# A helical minibinder at a tryptophan site on a PaaX family regulator

A tryptophan lay on a helical face of the target, offering both a broad ring for nonpolar contact and an NH group for hydrogen bonding. It belonged to a PaaX family transcriptional regulator C-terminal domain-containing protein from Actinomycetes, here paired with a 71-residue minibinder. All structures were computed, and each statement about binding is a prediction from the modelled interface, not a measurement.

Target sequence: MQAGQARRVDPAGSAGEERDLIAQAWDLAAIRPLFTDFVERFAGLDPATDEDAFVARLRMVHAWRLVFDRDPRLPVEFLPPDWPGTAATDLFIDNWLTWYEAADRWWRGLCAG

Starting binder: ERERERERRRRRRFYAQFFIEEAPGLARMRKDLAAASKSGNPEQRRRDARIMRFLSLMYRELVTIAEDLAQ

Predicted starting complex, target first:
């Protein structure tokens, strides 16, 4: 009478298999270095001139777009510990805003002439 | 003076080309993220909304740069 034999197929156990399949399908080991390379390239970057700040912002957009194309955007429960996606995104936004005044100053000078 | 003006035009064209090449990818990113932000748990939606707002601000700024170069 207990049709609850389906309860022995624990959804949590099935979810574990789904997480494994998801990790294989997305090849997280190959994606991780894209994010860490982005962080390494742009962390601590300090543009020396106003033009350098303007160019750095554009180059960073290009680099981040390529990383974003590969971002699986999986829930954190399915990602390895210390997944670098949040760090890379925060760095991108922080650099963009930090370099704004120098980049804008250079651009206005270029256009005023 | 003419030399400075030629240099400014050349720099403007160089950066306009860079923006033109990036604009389609930025537009696609905004579209994909907007579609993704309609699903997911509340924490994921909040994070995606922050990123979307930032991408929208960034896109408007880059479009302004491109419009300045077109003049």
């Amino acid at each position: 009478m207990q049709a609850g034999q389906a309860r022995r197929v624990d959804p949590a156990g099935s979810a574990g298999e789904e997480r494994d399949l998801i990790a294989q399908a997305w090849d997280l080991a190959a994606i991780r270095p894209l994010f860490t390379d982005f962080v390494e390239r742009f962390a601590g970057l300090d543009p020396a001139t106003d033009e350098d700040a303007f160019v750095a912002r554009l180059r960073m957009v290009h680099a981040w777009r390529l990383v974003f194309d590969r971002d699986p955007r999986l829930p954190v429960e399915f990602l390895p510990p210390d997944w670098p996606g949040t760090a890379a995104t925060d760095l991108f936004i922080d650099n963009w805003l930090t370099w704004y005044e120098a980049a804008d100053r250079w651009w206005r000078g270029l256009c005023a002439g | 003076e003419r030399e400075r003006e030629r240099e400014r035009r050349r720099r403007r064209r160089f950066y306009a080309q860079f923006f033109i090449e990036e604009a389609p990818g930025l537009a696609r990113m905004r579209k994909d993220l907007a579609a993704a932000s309609k699903s997911g748990n509340p924490e994921q939606r909040r994070r995606d909304a922050r990123i979307m707002r930032f991408l929208s601000l960034m896109y408007r700024e880059l479009v302004t740069i491109a419009e300045d170069l077109a003049q």

The binder had two helices joined by a loop. Its first helix ran along target L110, L58, H62 and F68, while its second crossed target I93, the tryptophan W96, and W107. Each candidate was made from and compared with the current lead, initially this starting design.

## F54->V

The substitution F54->V, in the binder's second helix, made predicted binding far weaker. The phenylalanine had rested against target F92, I93 and W96, and with valine the binder could not be placed reliably. The ring may have been needed in this particular background, and it was retained.

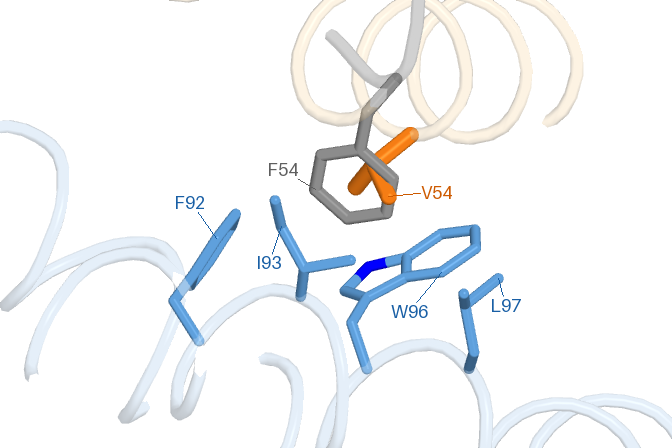
Binder F54->V beside target F92, I93, W96 and L97, with the old side chain gray, the new one orange and target residues blue. These views use one predicted model apiece and draw its polar contacts as dashes; the text counts only contacts that most of the models share.

## F18->M, F54->W, L62->F and D68->Q

A candidate combining F18->M, F54->W, L62->F and D68->Q ranked far worse. Binder F18 had touched target L58, binder F54 and L62 had met W96, and binder D68 had hydrogen-bonded to W107. Larger rings may have crowded W96, but without a dependable model no single substitution could be blamed. None was kept.

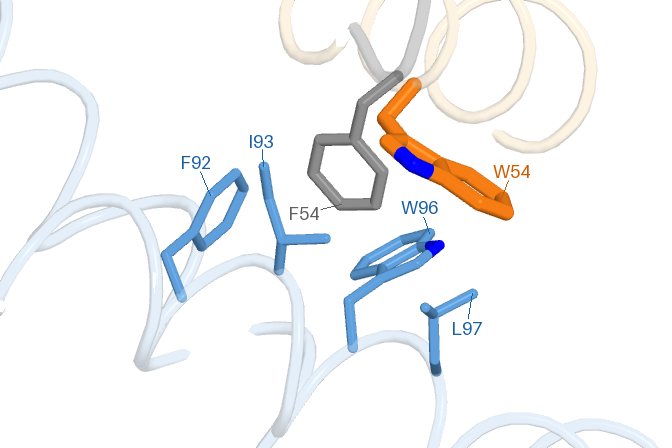
Binder F54->W with target F92, I93, W96 and L97.

## E61->R

Predicted affinity fell steeply with E61->R in the second helix. The glutamate had formed a salt bridge with target R57, accepted a hydrogen bond from W96 and touched Y100. The candidate had no reliable binding mode, plausibly because arginine brought a positive charge toward R57, and it was dropped.

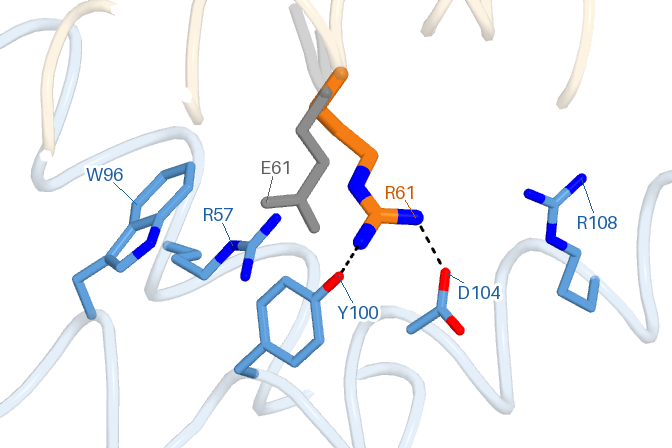
Binder E61->R with target R57, W96, Y100, D104 and R108.

## R12->F, E61->Y, I65->K and D68->F

Together, R12->F, E61->Y, I65->K and D68->F were predicted to be strongly deleterious. Binder R12 had lain against target L110, and binder I65 against target F54 and W107. The changes removed the acids that bonded to target R57 and W107 and put lysine by an aromatic patch. Any of these could have contributed, but no trustworthy complex emerged, and the current lead stood.

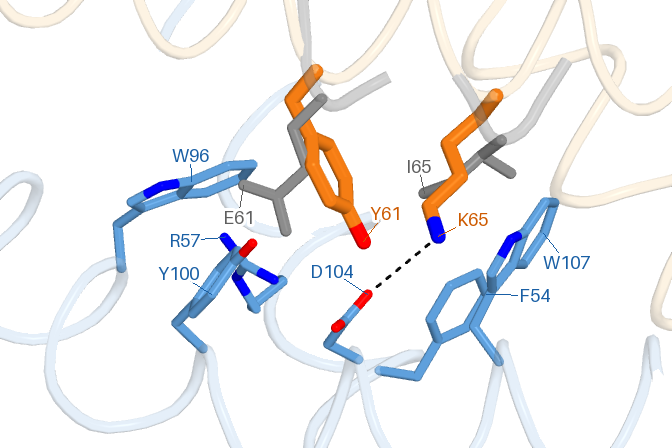
Binder E61->Y and I65->K with target F54, R57, W96, Y100 and W107.

## E22->G

With E22->G in the first helix, the candidate was predicted to bind far more weakly. The glutamate had hydrogen-bonded to target H62 and paired with R65. Glycine offers neither side-chain interaction and tends to loosen helices, so either effect might explain why the binder's placement became uncertain. E22 stayed.

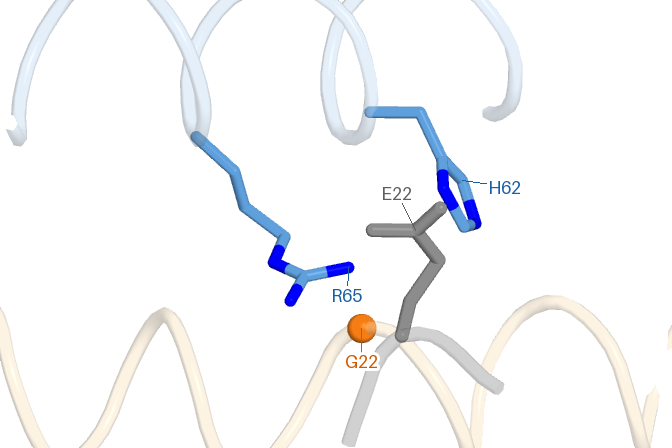
Binder E22->G with target H62 and R65.

## G40->H, F54->V, I65->Y and D68->V

The combination of G40->H, F54->V, I65->Y and D68->V ranked better and became the current lead. Binder V54 still met target F92 and W96, and reached L97 in place of I93. Binder Y65 and V68 both lay against target W107, although the aspartate's hydrogen bond was gone. Loop position 40 made no lasting contact before or after.

F54->V had been strongly deleterious alone in the predictions, so its effect depended on its companions. An aromatic ring and a nonpolar neighbour at W107 may have compensated, but no candidate isolated their contributions.

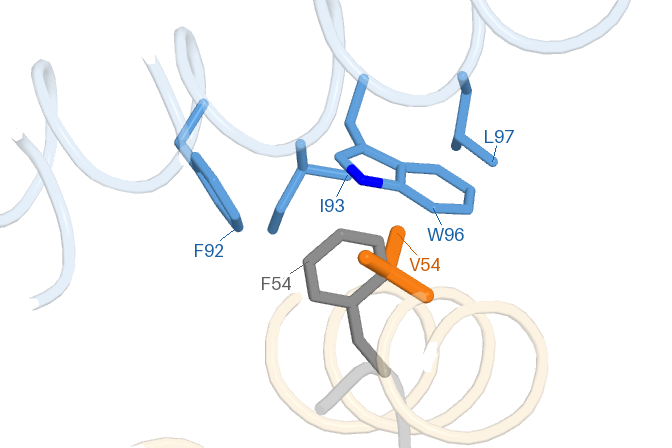
Binder F54->V with target F92, I93, W96 and L97.

## I51->L

Predicted binding was stronger with I51->L in the second helix, and it was carried forward. Isoleucine had touched target T89 and I93, whereas leucine met F92 and I93. The two side chains are equal in size but branch differently, so leucine probably fitted better toward the aromatic part of this hydrophobic patch.

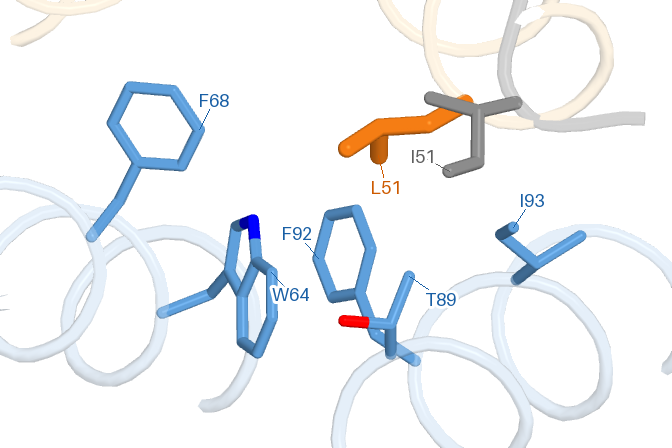
Binder I51->L with target W64, F68, T89, F92 and I93.

## R8->Q, F19->N, D32->I and H40->V

The candidate bearing R8->Q, F19->N, D32->I and H40->V ranked far worse and was discarded. Binder F19 had covered target F54 and L58, while N19 instead made a backbone hydrogen bond with R65. Binder positions 8 and 12 lost their hold near target L110, as I32 met target F68 and V40 grazed E77. The pattern suggested that the first helix had shifted, perhaps for want of its aromatic anchor.

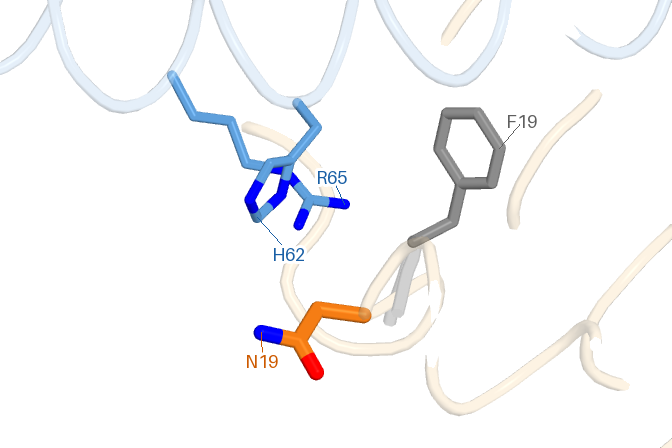
Binder F19->N with target H62 and R65, the old binder laid onto the new pose.

## D32->E

D32->E, in the first helix, was predicted to be neutral. Aspartate had made no persistent contact, and the longer glutamate reached target F68. A charged side chain presumably gained little from touching that ring, and the current lead was unchanged.

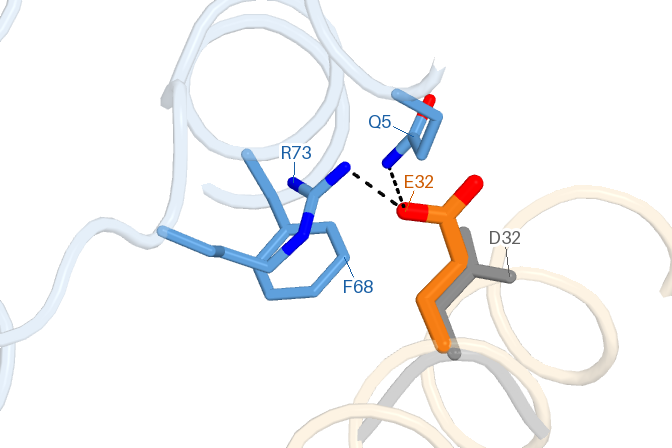
Binder D32->E with target Q5, F68 and R73.

## A36->V

Predicted affinity fell with A36->V, late in the first helix. Alanine had had no steady partner, while valine touched target R73, and new contacts appeared elsewhere, including binder Y15 with target V55. These gains did not explain the decline. Alanine was kept.

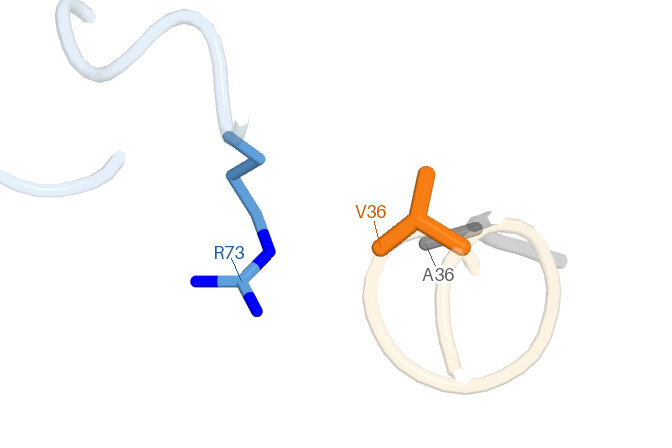
Binder A36->V with target R73.

## M58->T

The candidate with M58->T, in the second helix, was predicted to bind more tightly and became the current lead. Methionine had lain against target V61, F92 and W96. Threonine kept the V61 contact and hydrogen-bonded to W96, its methyl and hydroxyl groups apparently suiting a nonpolar spot with an indole NH beside it. Contacts also formed between the binder's loop region and target P75 and E77, so the benefit may not have been purely local.

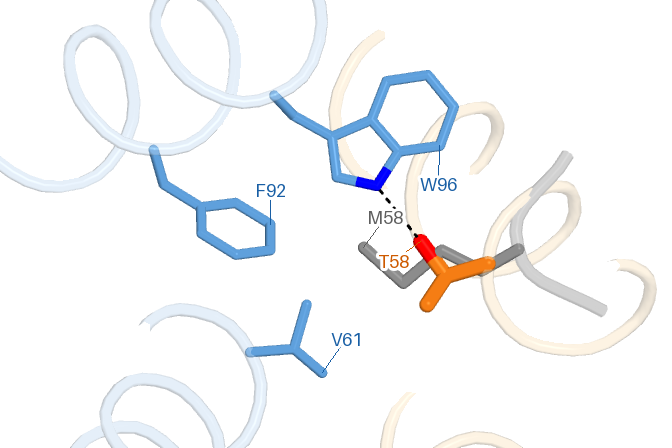
Binder M58->T with target V61, F92 and W96.

## R12->V and F19->Y

Predicted binding was essentially unchanged by R12->V and F19->Y, both in the first helix. Valine gave up the arginine's hydrogen bonds to the target backbone at L110 and G113 but nestled among W107, L110 and C111. Tyrosine kept target L58 and exchanged target F54 for V61. Gains and losses may have balanced, and neither substitution was adopted.

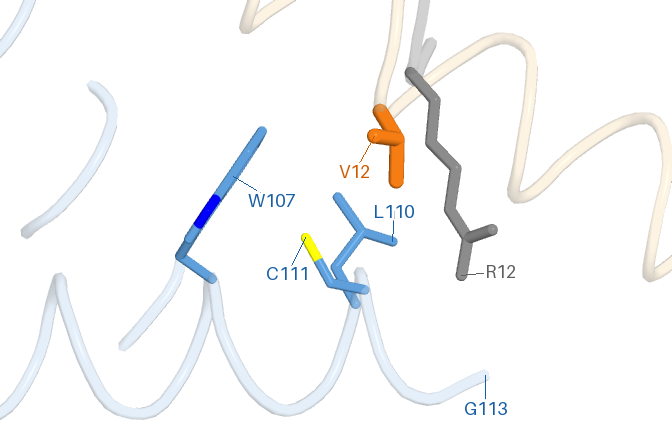
Binder R12->V with target W107, L110, C111 and G113.

## I20->R and L62->Y

Predicted affinity rose with I20->R and L62->Y, and both entered the current lead. In the second helix, L62 had only brushed target L58, whereas the larger tyrosine settled against it. Position 20, in the first helix, had no regular target contact in either form. Better filling beside L58 was the likelier explanation, despite some lost first-helix contacts, but the substitutions were not tested separately.

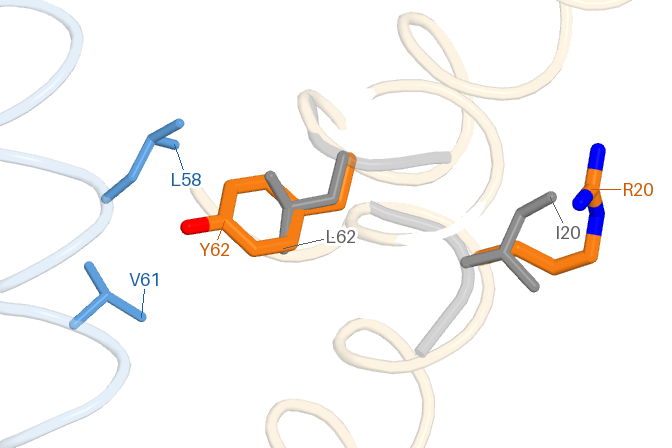
Binder L62->Y and I20->R with target L58 and V61.

## R8->T, M29->L, D32->W and E61->W

The set R8->T, M29->L, D32->W and E61->W was predicted to be deleterious and was not kept. Binder L29 retained target R65 and F68 but lost the methionine's reach to W64. Binder W61 lay against target R57 and Y100 without the former salt bridge. Binder W32 met target R73, and position 8 remained marginal. The added rings may have been poor compensation for the lost charge pair and W64 contact.

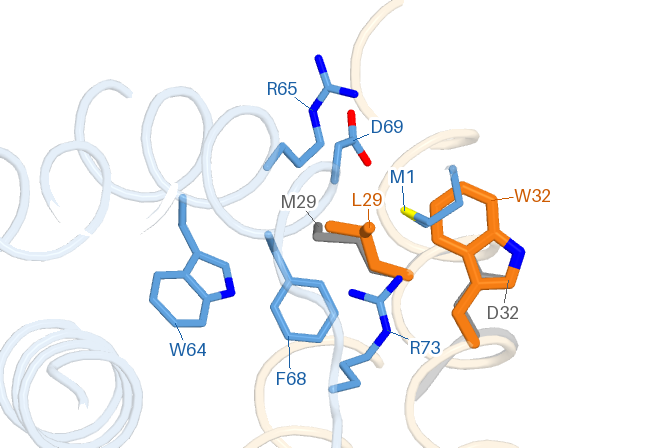
Binder M29->L and D32->W with target W64, R65, F68, D69 and R73.

## Q44->L and Y65->F

Pairing Q44->L with Y65->F, toward opposite ends of the second helix, weakened predicted binding. Glutamine had rested on target V76, while leucine only skimmed R73. Binder F65 kept the tyrosine's contact with target W107. Binder R47 lost its salt bridge with target D90 to binder R50 and approached the like-charged target R73. That rearrangement may have been costly, though the missing tyrosine hydroxyl could not be excluded. The current lead stood.

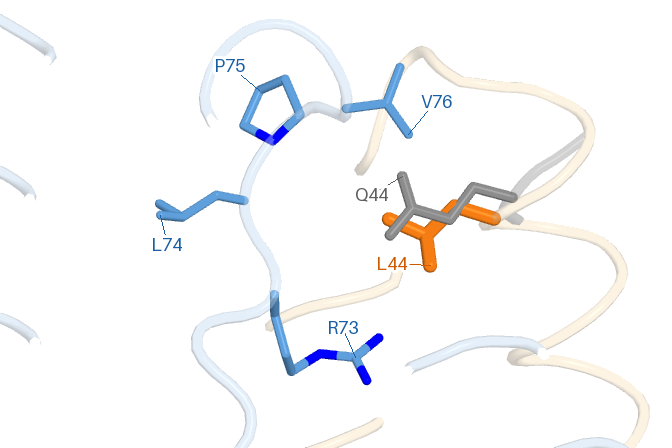
Binder Q44->L with target R73, L74, P75 and V76.

## E22->P

E22->P ranked far worse and was rejected. Proline made no stable target contact, forfeiting the hydrogen bond to H62 and the salt bridge with R65, and it may also have distorted the first helix. The result echoed E22->G, but since both replacements are poor helix formers, neither separated lost bonds from backbone effects.

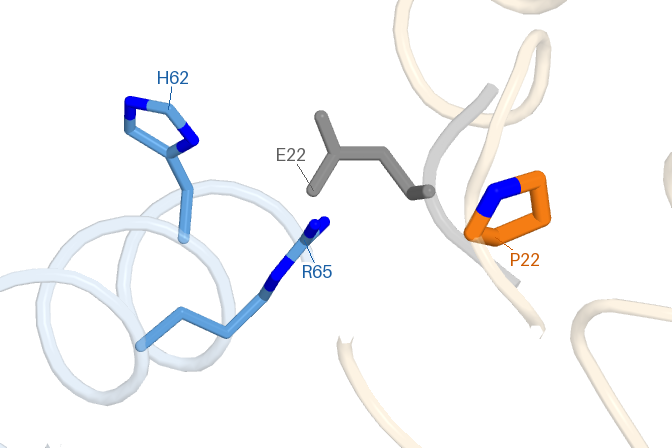
Binder E22->P with target H62 and R65.

## F18->Y

With F18->Y in the first helix, predicted affinity held about level. Either ring lay against target L58, and the added hydroxyl found no evident partner. New contacts elsewhere, such as binder Y15 with target W106, brought no clear advantage, so F18 remained.

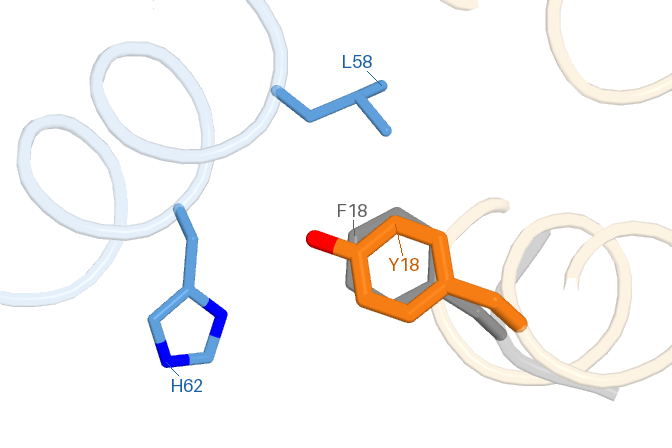
Binder F18->Y with target L58 and H62.

## The resulting design and the target's preferences

The best design overall was the candidate that added I20->R and L62->Y to the earlier G40->H, I51->L, F54->V, M58->T, I65->Y and D68->V. It ranked far better than the start, and its interface was modelled with confidence.

Final binder: ERERERERRRRRRFYAQFFREEAPGLARMRKDLAAASKSHNPEQRRRDARLMRVLSLTYREYVTYAEVLAQ

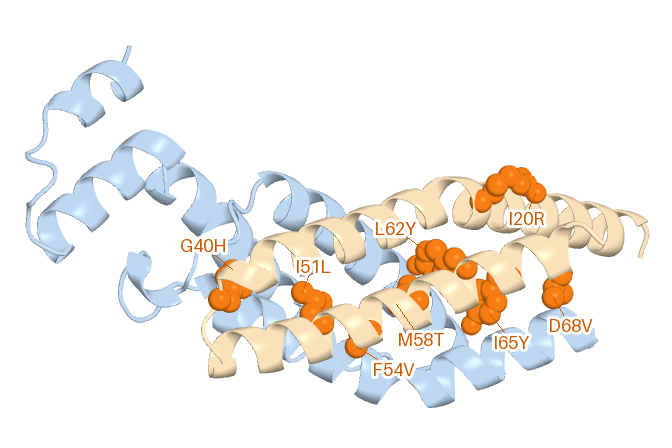
The whole final complex, with the target pale blue, the binder pale orange and side chains that differ from the start as orange spheres.

The predictions favored an extended hydrophobic face with side chains matched to each patch. On the binder's first helix, aromatic residues at 15, 18 and 19 gathered around target L58 and F54, and methionine at 29 spanned target W64, R65 and F68. On the second, leucine at 51 and valine at 54 fitted target F92 and I93, while a small hydrogen-bonding threonine at 58 suited W96. Tyrosine at 62 met target L58, and tyrosine at 65, valine at 68 and leucine at 69 covered W107. The substitutions at 54, 62, 65 and 68 were favored only as parts of combinations.

The predictions also favored keeping glutamates at binder 22 and 61, facing target H62 and R65 at one site and R57 at the other. They disfavored helix breakers at 22, charge reversal at 61, valine at 36, and shrinking 54 without accompanying changes. Candidates that put asparagine at 19 or lysine at 65 also ranked poorly, though alongside other substitutions. Extra contact at binder 32 or 36 brought no predicted gain, whereas closer matching of shape and hydrogen bonding around target F92 and W96 did.